Reading a nanobody interface with ArsD

The starting design is a 121-residue nanobody that sits against helices and loops of ArsD, the arsenical resistance operon trans-acting repressor from Bacteroidota. All structures and outcomes here are computed predictions, untested by experiment.

Target sequence: MLDLKLDNRKIMKIYDSALCCPTGLCGVNIDPELMRIAIVVETLKRKGIPVVRYNLKDNPQVYIDTKVVNECLMKETADVLPIITLDDEVVLTKQYPSNAQIAEWLNVKEEELTVKK

Starting nanobody: QVQLQESGGGLVQPGGSLRLSCAASGFTENTLFMSWVRQAPGEGREWVSTIIIETGKTYYADSVEGRFTIARDNVKNTLYLLMDSLKSDDTAVYYCARIDIIGKKKAKQYWGQGTQVTVSS

The nanobody's Phe33, Ser35, Trp47, Thr50 and Tyr59 cover a helical patch around target Ile64 and Met74, while its Leu32 rests on target Leu56. Its third binding loop, CDR3, reaches target Ser17, Ala18 and Cys20. Each step mutates the baseline, meaning the best nanobody so far.

Problem: Does isoleucine in place of Lys104 compromise binding?

Solution: No, predicted binding is intact. Both residues touch target Cys20 and share a backbone-to-backbone hydrogen bond with it, which needs no particular side chain. With nothing gained, Lys104 stays.

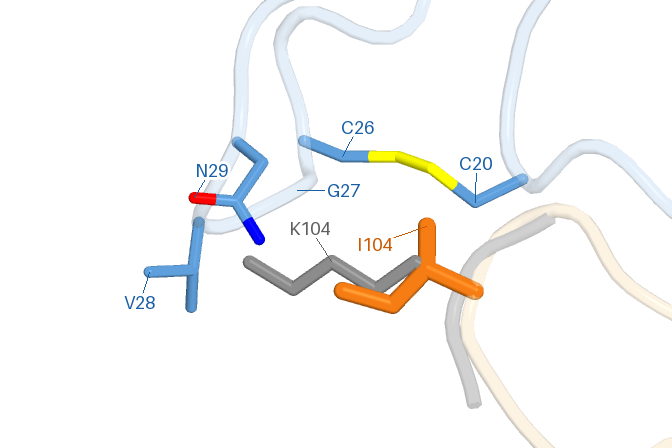
Isoleucine (orange) in place of Lys104 (gray), with target Cys20 and Cys26 in blue. In every panel, a dashed line is a polar contact in that particular model; the text goes by what most predictions agree on, which may be fewer bonds.

Problem: How does arginine in place of Lys106 stack up against the baseline?

Solution: Roughly level in the prediction. Either positively charged side chain only grazes target Ser17, Ala18 and Asp79, so the interface changes little. Lys106 is retained.

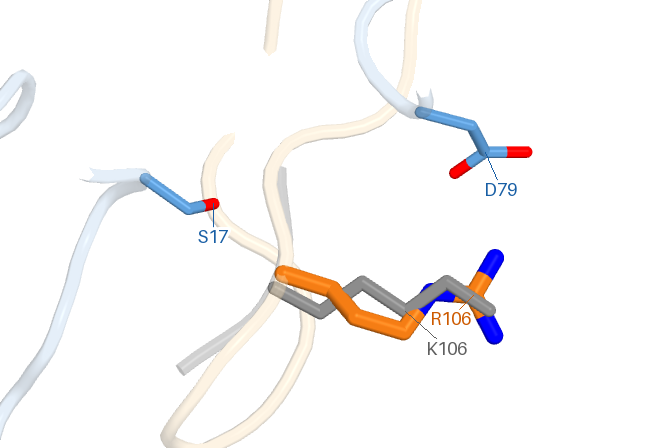
Arginine in place of Lys106, near target Ser17 and Asp79.

Problem: Should tyrosine in place of Leu32, with serine in place of Gln109, be considered a downgrade?

Solution: Yes, a large predicted downgrade, and neither is kept. Leu32 touches target Leu56, and Gln109 hydrogen-bonds to the backbone of target Ala78, but the variant cannot be placed reliably. Tyrosine may be too bulky, serine too short, or both.

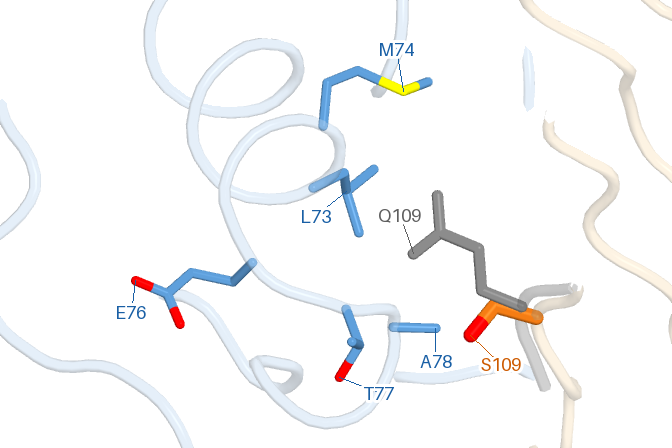
Serine in place of Gln109, overlaid on the baseline pose near target Thr77 and Ala78.

Problem: Is tryptophan in place of Leu32 an upgrade or a downgrade for binding?

Solution: A steep computed downgrade, so Leu32 remains. No dependable binding arrangement emerges. The space that this CDR1 leucine occupies beside target Leu56 probably cannot hold a rigid double ring.

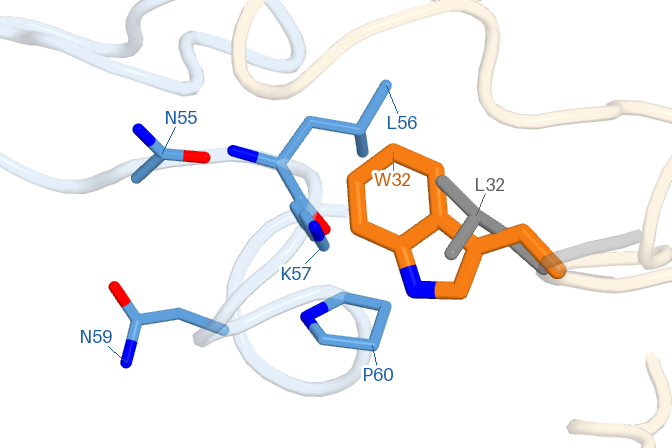
Tryptophan in place of Leu32, overlaid on the baseline pose near target Leu56 and Pro60.

Problem: Choose one label for asparagine in place of Phe33: beneficial, detrimental or neutral.

Solution: Strongly detrimental to predicted binding. Phe33 lies against target Ile64 and Met74, whereas the variant's position is uncertain. A small polar amide is likely a poor cover for these greasy side chains. Phe33 stays.

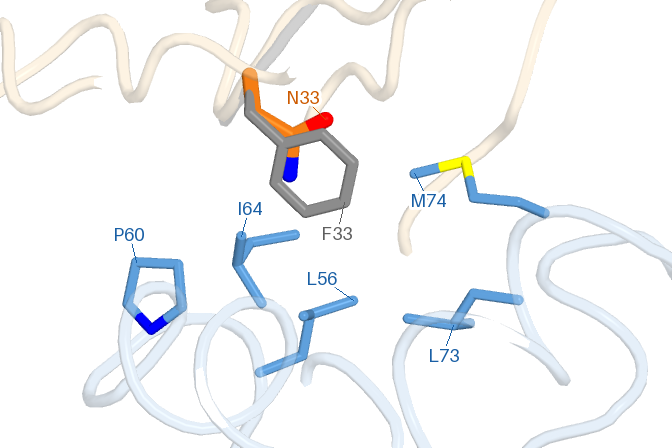
Asparagine in place of Phe33, overlaid on the baseline pose near target Ile64 and Met74.

Problem: Does phenylalanine in place of Leu32, with asparagine in place of Lys105, compromise binding?

Solution: Yes, modelled binding suffers badly, and the baseline stands. Lys105 forms a salt bridge with target Asp31, which neutral asparagine cannot do, but the variant offers no trustworthy pose to inspect. Another ring beside target Leu56 is a plausible cause, though this pair does not isolate it.

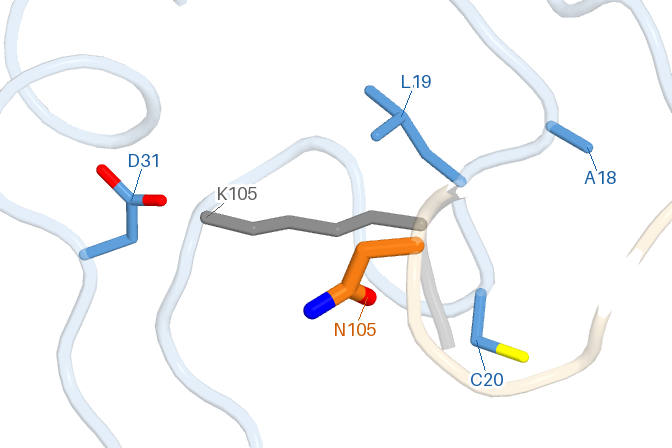
Asparagine in place of Lys105, overlaid on the baseline pose near target Cys20 and Asp31.

Problem: How does isoleucine in place of Leu32, with valine in place of Ala107, compare with the baseline?

Solution: It is predicted to come out ahead, and both mutations carry forward. Ile32 keeps target Leu56 and adds Pro60. Val107 settles against target Ala18, Leu56 and Ala78, which alanine only brushes. Compact, branched side chains seem to fill this nonpolar surface better, though either mutation could supply the gain.

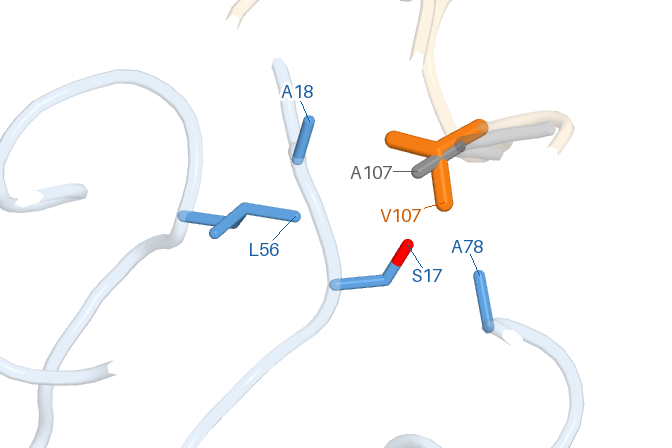
Valine in place of Ala107, near target Ala18, Leu56 and Ala78.

Problem: Does leucine in place of Ile101 count as a downgrade?

Solution: No, the prediction is essentially a lateral move, so Ile101 stays. Leucine keeps the contact with target Lys57 but loses Ala18. The nanobody's Lys105 also loses its salt bridge to target Asp31, suggesting that this bridge contributes little.

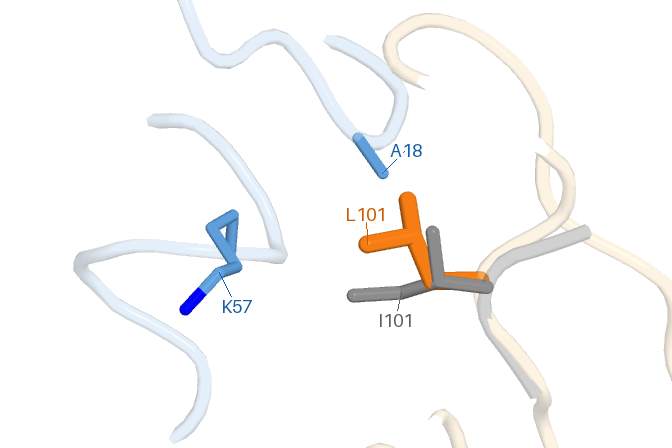
Leucine in place of Ile101, near target Ala18 and Lys57.

Problem: Is arginine in place of Tyr59, with phenylalanine in place of Val107, an upgrade or a downgrade?

Solution: A predicted downgrade, and both are dropped. Arg59 still meets target Ile64 and Asp65. Phe107 keeps target Leu56 but trades Ala18 and Ala78 for Leu73, Asp79 and Leu81, while the nanobody's Gln109 loses its hold on target Thr77 and Ala78. The ring may displace CDR3, although arginine could share the blame.

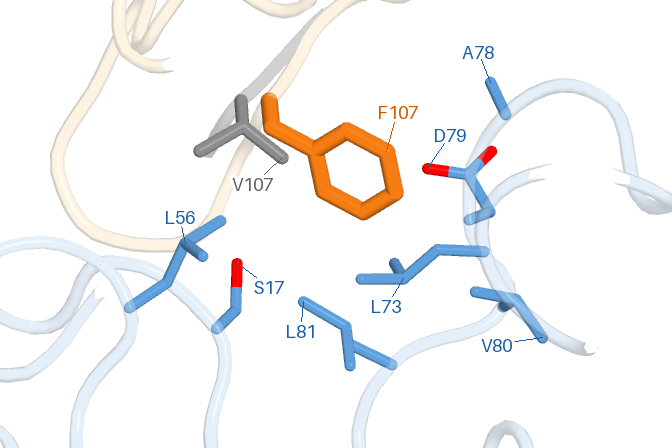
Phenylalanine in place of Val107, near target Leu56, Leu73, Asp79 and Leu81.

Problem: Which label fits leucine in place of Thr50: beneficial, detrimental or neutral?

Solution: Detrimental, by a wide computed margin. Thr50, in CDR2, sits against target Ile64, and with leucine no reliable pose is found. Even a hydrophobic partner may leave too little room for a larger hydrophobic residue. Thr50 remains.

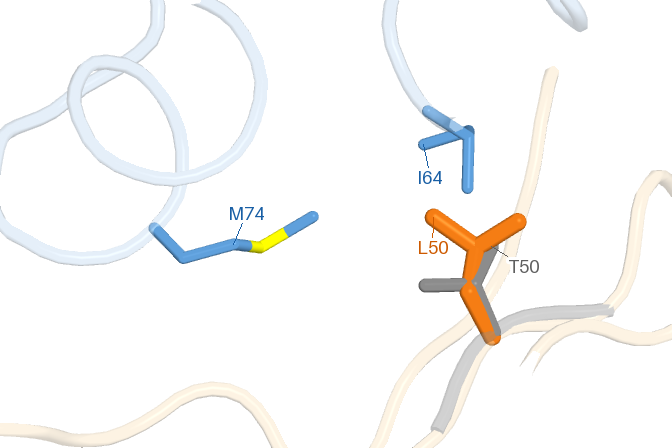
Leucine in place of Thr50, overlaid on the baseline pose near target Ile64 and Met74.

Problem: Is binding compromised by tyrosine in place of Thr50 and isoleucine in place of Gln109?

Solution: Yes, predicted binding is severely compromised, and neither is adopted. The variant's placement is uncertain, so the reasons are guesses. Tyrosine may crowd target Ile64, and isoleucine's side chain cannot reproduce glutamine's hydrogen bond to the backbone of target Ala78.

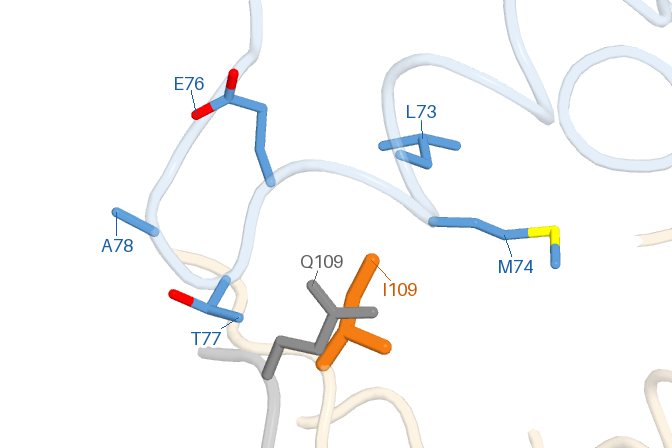
Isoleucine in place of Gln109, near target Thr77 and Ala78.

Problem: How does leucine in place of Ile99 measure up against the baseline?

Solution: Ahead of it in the prediction, so Leu99 is kept. At this step both residues only skim target Leu56, and the nanobody's Gln109 loses its packing against target Thr77. These contacts do not explain the gain.

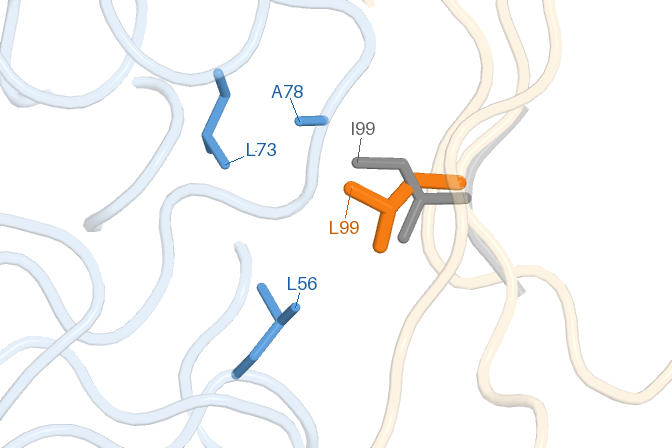
Leucine in place of Ile99, near target Leu56, Leu73 and Ala78.

Problem: Should we regard asparagine in place of Lys105, with methionine in place of Gln109, as a downgrade?

Solution: No, it is a predicted upgrade and becomes the baseline. Asn105 preserves lysine's contact with target Leu19 and adds a hydrogen bond to the backbone of target Cys20, a job suited to a short amide. Met109, like glutamine in the preceding baseline, only brushes the region around target Leu73 and Met74. The nanobody's Trp47 also gains contact with target Ile64. Neither mutation can take sole credit.

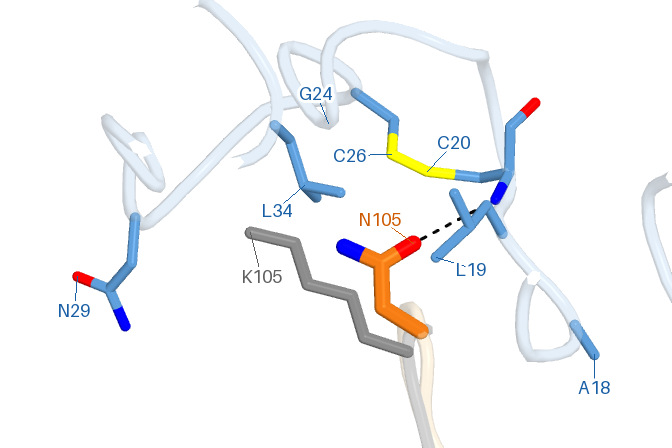
Asparagine in place of Lys105, near target Leu19 and Cys20.

Problem: For binding, is leucine in place of Met109 an upgrade or a downgrade?

Solution: A modelled downgrade, so Met109 stays. Leucine retains faint contacts with target Leu73 and Ala78 but loses those with Met74 and Thr77. Methionine's flexible reach may help, though such light contacts are thin evidence.

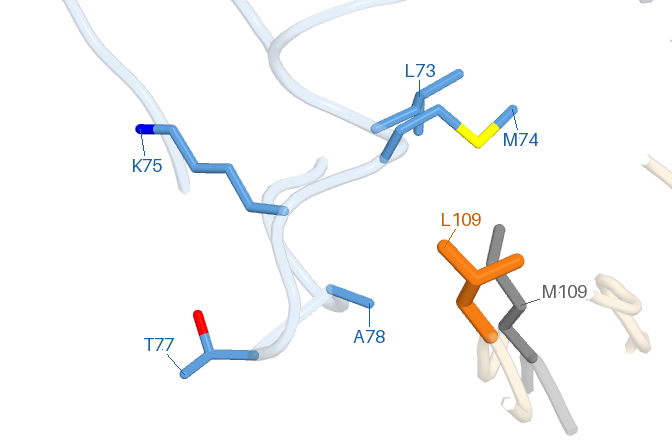
Leucine in place of Met109, near target Leu73, Met74, Thr77 and Ala78.

Problem: Pick a label for methionine in place of Ile32 with glutamine in place of Met109: beneficial, detrimental or neutral.

Solution: Highly detrimental in the prediction, and the baseline holds. Met32 keeps target Leu56 but loses Pro60. Gln109 touches target Ala78 and hydrogen-bonds to the backbone of target Leu73, yet the nanobody's Leu99, Ile101 and Val107 each lose a contact. Looser packing may outweigh the new bond, with either mutation responsible.

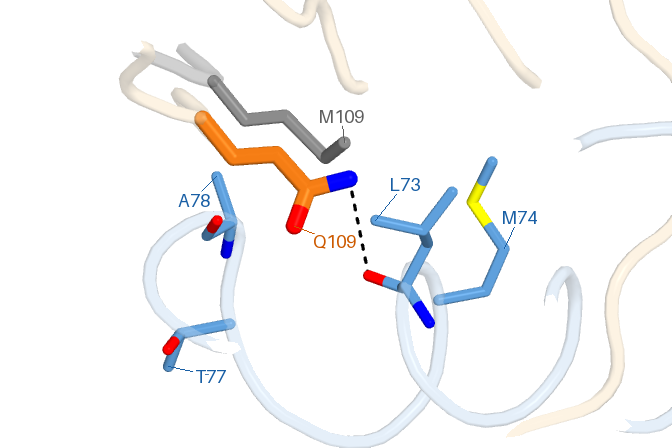
Glutamine in place of Met109, near target Leu73 and Ala78.

Problem: Does leucine in place of Ile52, with threonine in place of Leu99, compromise binding?

Solution: Yes, binding is expected to be far weaker, and both are discarded. Residue 52 shifts from target Pro60 to Gln61. Leu99 rests on target Leu56 in this baseline, whereas the smaller, polar threonine makes no lasting contact. Lost nonpolar packing at either position could explain the drop.

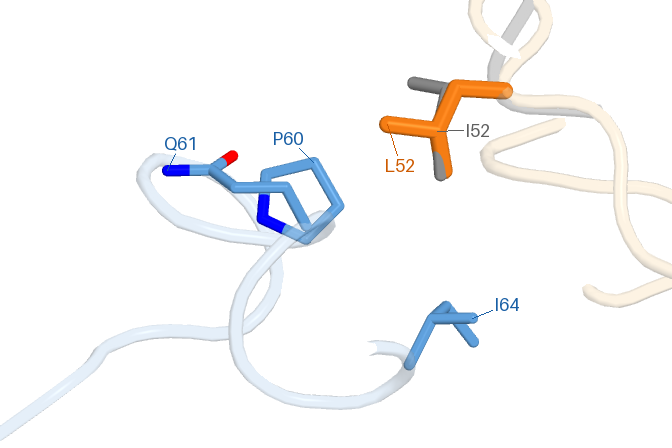
Leucine in place of Ile52, near target Pro60 and Gln61.

The best design of the series carries Ile32, Leu99, Asn105, Val107 and Met109. It has a confidently modelled interface and is predicted to bind far better than the start.

Final nanobody: QVQLQESGGGLVQPGGSLRLSCAASGFTENTIFMSWVRQAPGEGREWVSTIIIETGKTYYADSVEGRFTIARDNVKNTLYLLMDSLKSDDTAVYYCARLDIIGKNKVKMYWGQGTQVTVSS

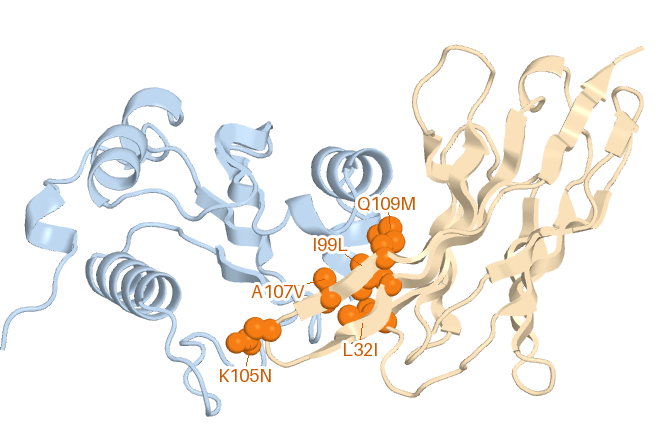
The final complex, with ArsD pale blue, the nanobody pale orange and side chains that differ from the start as orange spheres.

The predictions favor a binder that covers two nonpolar patches. Around target Leu56, Pro60 and Ala18, they favor branched aliphatic side chains: Ile32, Ile52, Leu99 and Val107, with isoleucine or leucine nearby at 101. Around target Ile64 and Met74, they favor aromatic Phe33 and small Thr50, accompanied by Ser35, Val37, Trp47 and Tyr59.

Elsewhere in CDR3, the favored combination is an amide at 105, bonding to the backbone of target Cys20, with flexible methionine at 109. Nanobody positions 104 and 106 each tolerate the one replacement tried. The predictions argue against bulk at 50, a small polar residue at 33, leucine at 109 and tryptophan at 32. Other rings at 32 or 107, methionine at 32 and threonine at 99 also look risky, though each appears only alongside a second mutation.